# Side-chain preferences of a minibinder against a nucleotidyltransferase domain

The target is a nucleotidyltransferase domain-containing protein from Chloroflexota. Its binding site combines a helical face, a neighbouring strand and aspartate-rich loops, so that nonpolar side chains lie close to charged ones. The binder is a 73-residue miniprotein that meets this site with its second and third helices.

Target sequence: MAAKTKFVVKLLPNEKKAVREFLAAMNLAYGGVIQSASLFGSKARGDWTQDSDIDIVLVVAGDDHQIRREMIHLLSEIELNYDVLLDVRVISAERWQYYADIKAGLYQNITRDAVPIRMYKKRINSLSRAG

Starting binder sequence: MTFEEVWEAFKREVREILRENPNASLKELLTFIYLYYQDEVKHLLNYAERMRFLMLFKKLWKEIQEEHRRKHG

In silico complex, binder last:
């Protein structure tokens, strides 16, 4: 039996916009502490359940409680503005490493199928920076 | 629970959040309400119900914003 092939991620245009804007806002607020952002779950696997949440994990340095509170606010605005459903998990790098060490099922499931999401930033200015 | 029962229970909790936090900002209120939704409500609803819930919550939130501006404007 052939090994299971990783499926191509498929997000609708409004879903891509929502994820991009959510992550841009998080990066603006917390970019210095966000170590990774990944899509996981059925959307990342290419599972054809057409009606499913968009699952995202953010691994962050430091205190994830404050970041989660601000994330929830941004999440509400994005979901309300784009009519999309996001399921976002914020996990400290320390807790994430712990899950890796014990081979937690959640960690293994996420890392097996995860698709990194680019934390894209628009170039601000190429001419005003003086060396 | 039916969708209608979940929605009515949610509205009741929203009223409690508003009553318990008379001086909270709109940002704080939305955060409290959405935390309750995420932690206590979302898992009770399937995808179609979550989409319907979102549409209803958009209307409720507009009403909350209007009332908040009247109280604190």
């Amino acid at each position: 039996m052939a090994a299971k092939t990783k499926f191509v991620v498929k997000l609708l245009p409004n879903e891509k916009k929502a994820v991009r804007e959510f992550l841009a806002a998080m990066n603006l607020a917390y970019g210095g502490v966000i170590q990774s952002a990944s899509l996981f779950g059925s959307k990342a696997r290419g599972d054809w359940t057409q009606d499913s949440d968009i699952d995202i994990v953010l691994v962050v340095a430091g205190d994830d409680h404050q970041i989660r509170r601000e994330m929830i606010h941004l999440l509400s605005e994005i979901e309300l503005n784009y009519d999309v459903l996001l399921d976002v998990r914020v996990i400290s790098a320390e807790r994430w490493q712990y899950y890796a060490d014990i081979k937690a099922g959640l960690y293994q499931n996420i890392t097996r199928d995860a698709v990194p999401i680019r934390m894209y930033k628009k170039r601000i200015n190429s001419l005003s920076r003086a060396g | 629970m039916t969708f209608e029962e979940v929605w009515e229970a949610f509205k009741r909790e929203v009223r409690e959040i508003l009553r318990e936090n008379p001086n909270a900002s709109l940002k704080e209120l939305l955060t409290f309400i959405y935390l309750y939704y995420q932690d206590e409500v979302k898992h009770l609803l399937n995808y179609a119900e979550r989409m319907r819930f979102l549409m209803l919550f958009k209307k409720l939130w507009k009403e909350i914003q209007e009332e908040h501006r009247r109280k604190h404007g």

The helical part of the site runs from target R68 to L80 and the strand from L85 to V88, with loops at D51 to D53 and at D83 and V84. All structures and binding changes described here come from computational prediction, not from laboratory measurement. Each variant carries one swap in the binder and is compared with the baseline, the best design up to that point.

## The centre of helix 2

When Q38R is introduced into the starting design, predicted binding declines. Binder Q38, on helix 2, only grazes target I72, L75 and E79. Arginine could in principle pair with E79, but it settles into no lasting contact, and nearby binder Y34 loses both its packing against target L75 and its hydrogen bond to E79. A long, charged side chain seems poorly suited to this partly nonpolar spot.

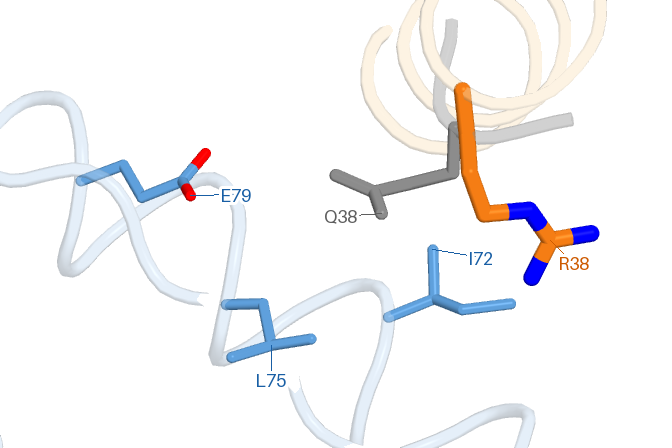
Q38R is shown with the old side chain in gray, the new one in orange, and target I72, L75 and E79 in blue. Throughout, dashed lines are the polar contacts of just the one model drawn; some don't hold up in repeat predictions, and the text doesn't count them.

## Helix 3 and the early turns of helix 2

L54Y appears to compromise predicted binding severely. Binder L54, on helix 3, rests against target E79, L80 and D83, where the target helix gives way to a loop. With tyrosine here, the binder can no longer be placed reliably on the target. A plausible reading is that the space accommodates a leucine but not a longer, rigid ring.

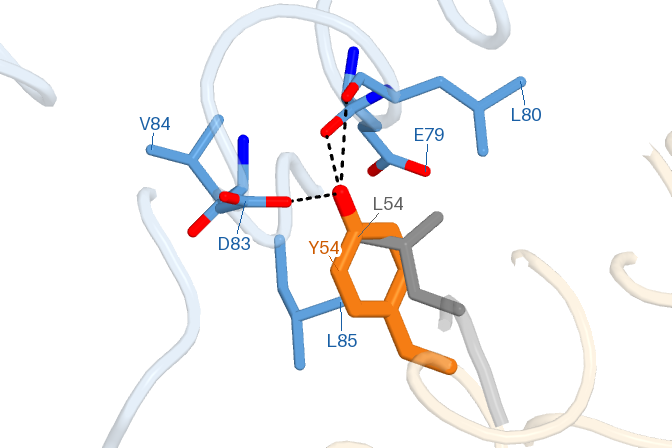
L54Y is shown beside target E79, L80, D83, V84 and L85.

M51T, applied to the starting design, yields a much looser binder in the prediction. Binder M51 reaches from helix 3 to target D83 and L85, whereas the threonine variant has no dependable docked arrangement. Threonine is shorter and more polar, and its branch next to the backbone is unfavourable in helices. Lost reach, a less stable helix or both could be responsible.

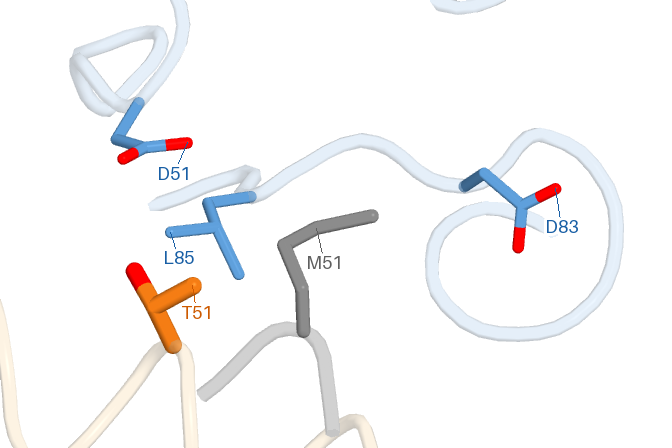
M51T is shown with target D51, D83 and L85.

When R50A is introduced, modelled binding weakens. Binder R50, also on helix 3, forms a salt bridge with target D53 and lies against L85. Alanine still touches L85 but cannot pair with the aspartate, which suggests that the charge interaction is a useful part of what this position contributes.

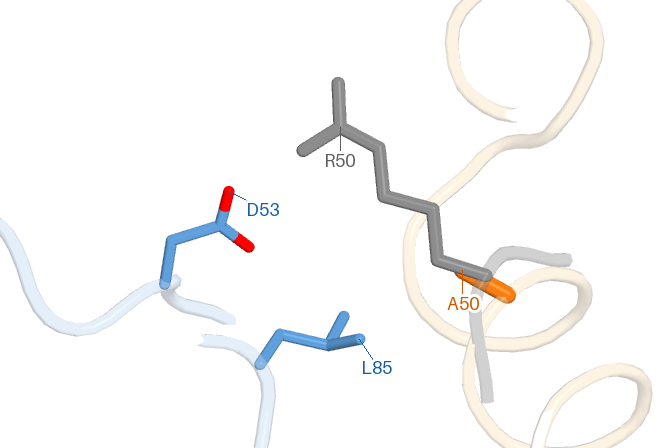
R50A is shown with target D53 and L85.

In the prediction, L30Y appears to impair binding greatly. Binder L30, on helix 2, sits against S76 of the target helix. The tyrosine variant gives no trustworthy complex from which to read new contacts. Because serine is small, the two helices may approach closely here and leave too little room for a ring.

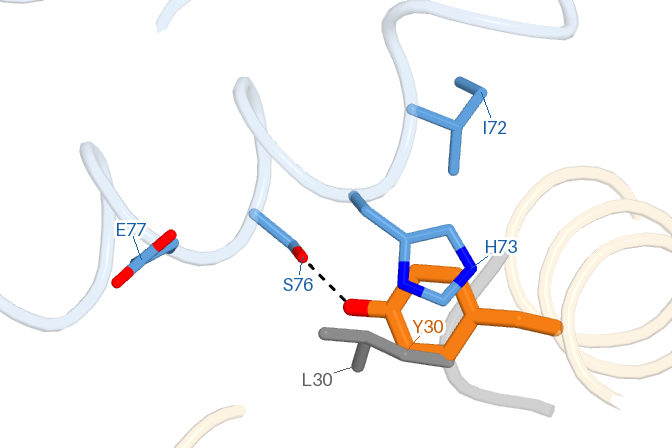
L30Y is shown facing target I72, H73, S76 and E77.

L54F yields a binder that is expected to hold the target far more loosely. The fit of binder L54 against target E79, L80 and D83 again gives way to an uncertain placement. Phenylalanine lacks the hydroxyl of tyrosine yet also fares badly, so the likelier problem at this position is the size or flat shape of the aromatic ring.

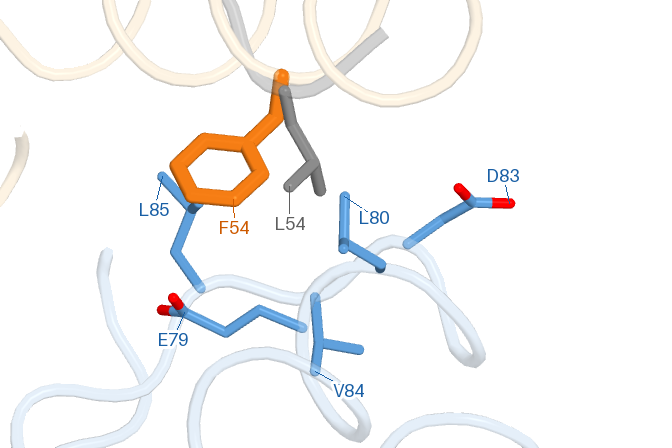
L54F is shown beside target E79, L80, D83, V84 and L85.

When K58R is introduced, computed binding falls sharply. Binder K58, on helix 3, lies along target L80, hydrogen bonds to its backbone and forms a salt bridge with D83. Arginine keeps the positive charge, but the binding mode becomes unresolved. The compact amino group of lysine may fit the end of the target helix in a way that the broad guanidinium group cannot.

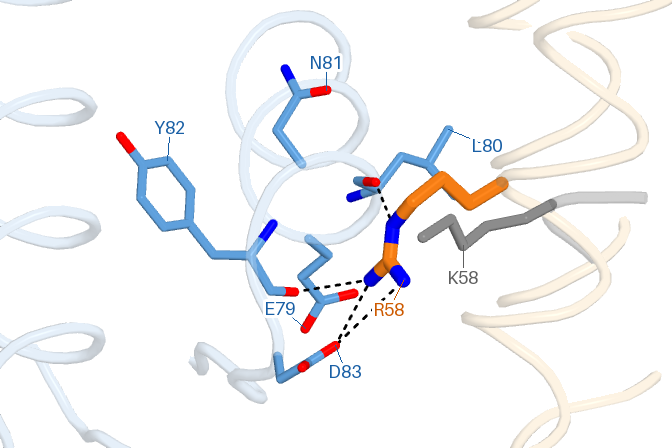
K58R is shown with target residues E79 through D83.

T31I appears to compromise modelled binding. Binder T31, on helix 2, makes only glancing contact with target R69, I72 and H73. Isoleucine offers more nonpolar surface, but the variant cannot be positioned with confidence, so its contacts do not explain the decline. Added bulk and the missing hydroxyl are both possible causes. The starting design remains the baseline.

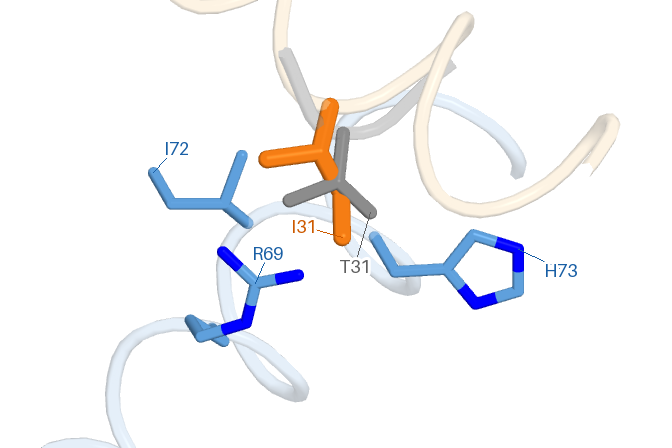
T31I is shown facing target R69, I72 and H73.

## Along the target helix and beside D53

Q38F, applied to the starting design, yields a tighter predicted binder. Where the glutamine merely brushes the target, binder F38 settles against target I72 and L75. Binder T31 also gains packing and a hydrogen bond with target H73. In exchange, binder Y34 loses contact with target L75, while target L80 loses its contact with binder L54 and its backbone hydrogen bond to binder K58.

Covering the nonpolar patch seems to outweigh these losses, an interpretation that also fits the poorer result with arginine at the same position. The Q38F variant becomes the baseline.

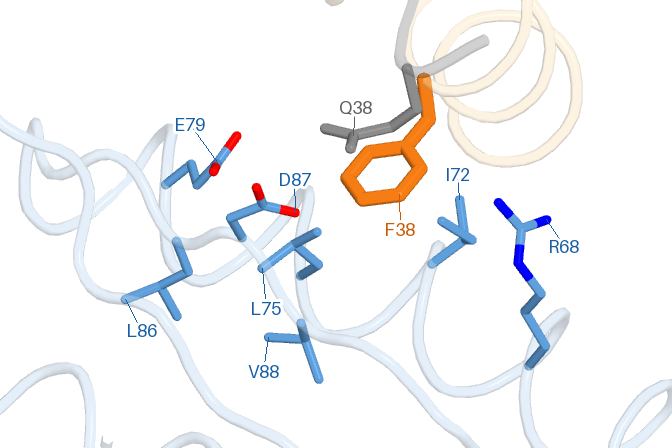
Q38F is shown among target residues that include I72, L75, E79 and V88.

When R50K is introduced into this new baseline, predicted binding holds steady. Lysine preserves both the salt bridge to target D53 and the contact with L85. Elsewhere, binder L54 regains target L80, while binder T31 loses its interactions with target H73. Either long, positive side chain apparently serves at position 50. With no clear gain, the baseline keeps arginine.

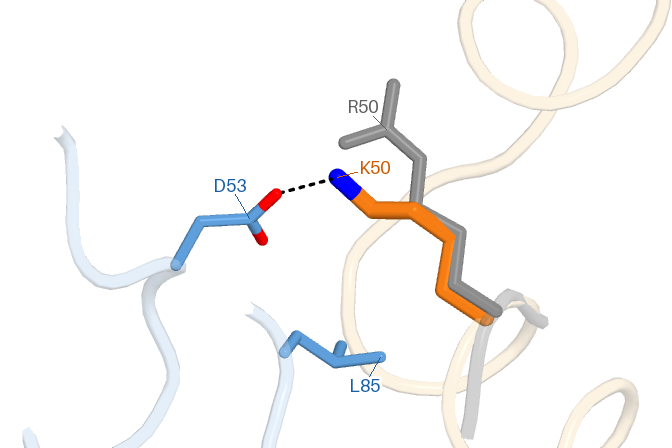
R50K is shown with target D53 and L85.

R50Y appears to weaken computed binding drastically. Tyrosine cannot replace the salt bridge from binder R50 to target D53, and no reliable complex emerges to show whether it could still reach L85. Alanine also removes the charge, at a smaller cost in the starting design, so the ring may add a steric problem to the electrostatic one.

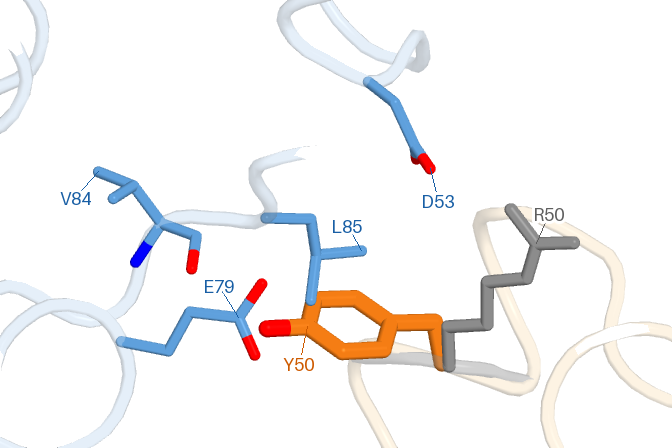
R50Y is laid onto the pose of the earlier design, beside target D53, E79, V84 and L85.

F32D, applied to the baseline, yields a binder predicted to hold the target more tightly. Binder F32, on helix 2, has no persistent partner on the target, whereas D32 forms a salt bridge with target R69. Binder K27 also gains a salt bridge to target E70, and binder T31 comes to rest against R69.

The swap turns a hydrophobic group unused by the interface into a complementary charge, which probably helps seat this part of helix 2. F32D is carried forward, and the baseline is now F32D/Q38F.

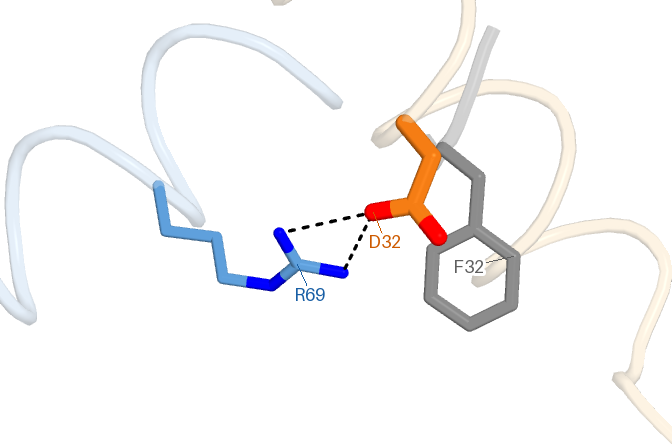
F32D is shown with target R69.

## The charged flanks of the site

When K42L is introduced into the F32D/Q38F baseline, modelled binding drops steeply. In this baseline, binder K42 on helix 2 forms a salt bridge with target D53 and a hydrogen bond to the backbone of L86. Leucine can supply neither, and the variant has no well-defined position on the target. The loss likely reflects placing a nonpolar group where a carboxylate and a strand backbone need a polar partner.

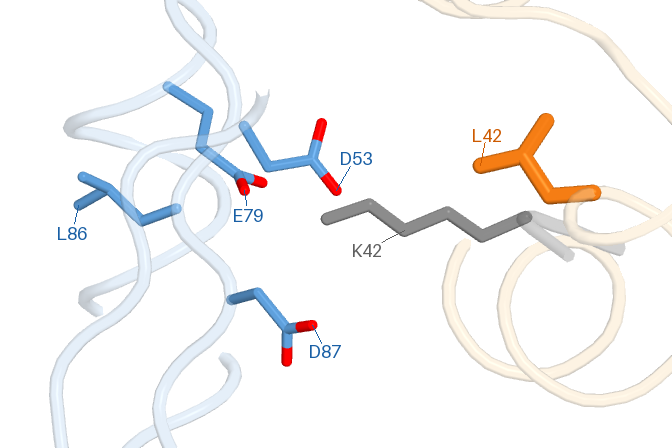
K42L is shown with target D53, E79, L86 and D87.

Y47K appears to reduce predicted binding. Binder Y47, on helix 3, lies across target D51, S52 and L85. Lysine only skims these residues, along with target S42 and D53, and forms no salt bridge despite the nearby aspartates. The broad surface of the ring seems more useful here than a positive charge.

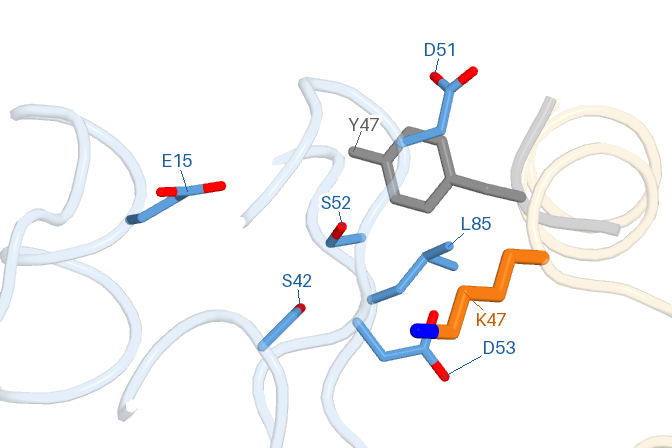
Y47K is shown near target S42, D51, S52, D53 and L85.

K27L yields a far looser binder in the computed comparison. Binder K27, on helix 2, pairs with target E70 and leans against H73. Leucine retains a hydrocarbon surface but has no charge, and the docking of the variant becomes uncertain. Nonpolar contact alone is probably insufficient at this end of the target helix.

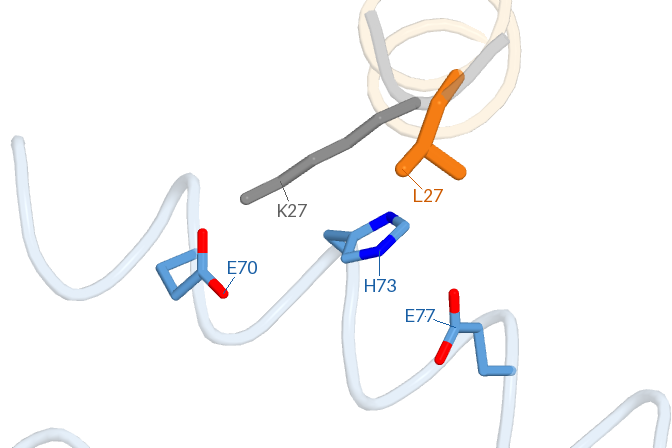
K27L is laid onto the pose of the earlier design, facing target E70, H73 and E77.

When Y47R is introduced, binding is predicted to decline. Arginine keeps the contacts that tyrosine makes with target D51, S52 and L85, and it adds contact with D53 and a hydrogen bond to the backbone of S52. The contacts therefore do not account for the outcome. Taken with Y47K, the result suggests that a rigid aromatic side chain suits this position better than a flexible, positive one.

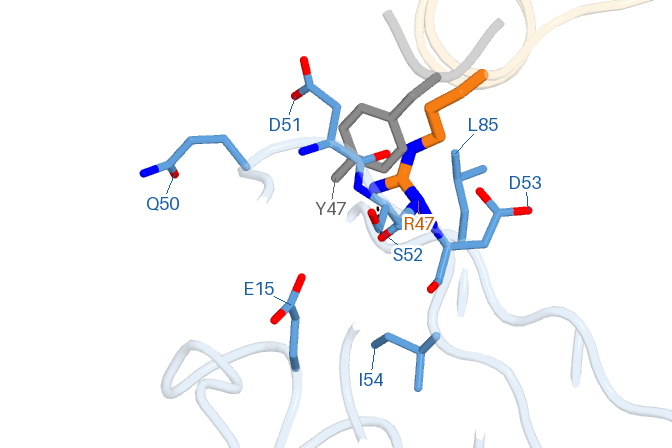
Y47R is shown among target residues that include D51, S52, D53 and L85.

K27R appears to be neutral for predicted binding. Arginine reproduces the salt bridge to target E70 and the contact with H73. Set against K27L, this points to a need for positive charge and reach, with some freedom in the shape of the charged group. The baseline keeps lysine.

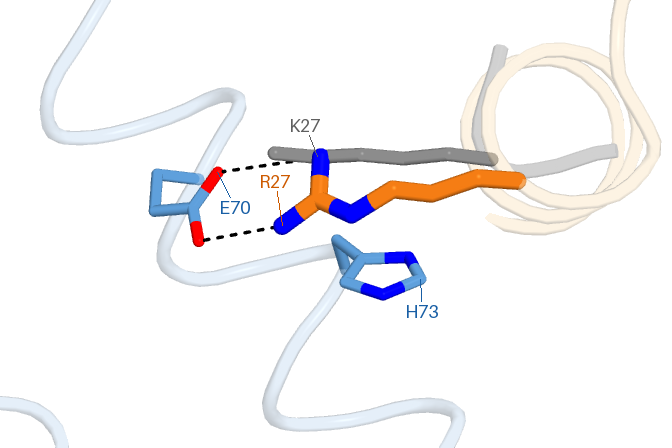
K27R is shown with target E70 and H73.

## The interface as a whole

The best design overall is F32D/Q38F, which is predicted to bind far better than the starting design.

Final binder sequence: MTFEEVWEAFKREVREILRENPNASLKELLTDIYLYYFDEVKHLLNYAERMRFLMLFKKLWKEIQEEHRRKHG

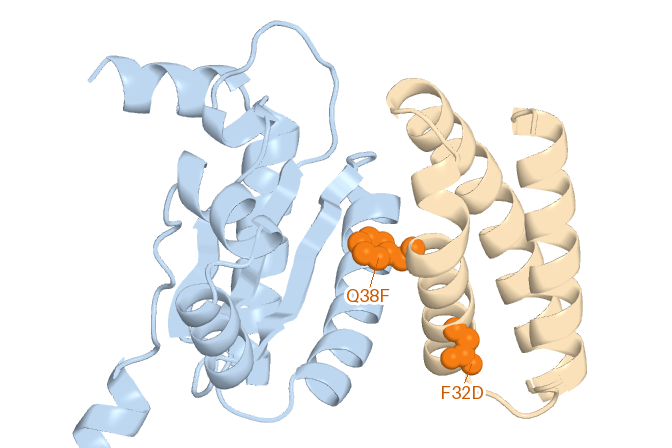
The final complex is shown with the target in pale blue, the binder in pale orange, and the F32D and Q38F side chains as orange spheres.

Along the target helix, the predictions favour a nonpolar centre bordered by matched charges. Binder F38 covers target I72 and L75, with binder L35 also meeting I72. An aspartate at binder position 32 pairs with target R69, and lysine or arginine at position 27 pairs with target E70. Leucine is preferred to tyrosine at position 30, and threonine to isoleucine at position 31. Binder Y34 hydrogen bonds to target E79 and binder D39 pairs with target R68, although no variant tests either position.

Toward the acidic loops and the strand, the predictions favour positive side chains that reach a specific partner: lysine at binder position 42 and arginine or lysine at 50 for target D53, and lysine in particular at 58 for target D83 and the L80 backbone. Among these charges, binder Y47, M51 and L54 provide the preferred packing, through an aromatic ring, a long flexible chain and a medium-sized aliphatic group, respectively.

The predictions disfavour aromatic rings at binder positions 30, 50 and 54, threonine at 51, and removal of the charge at 27, 42 or 50. They also disfavour new positive charges at 38 or 47, where nearby target acids do not translate into salt bridges. The modelled gains come from positions that initially do little at the interface and receive a side chain matched to the target surface they face.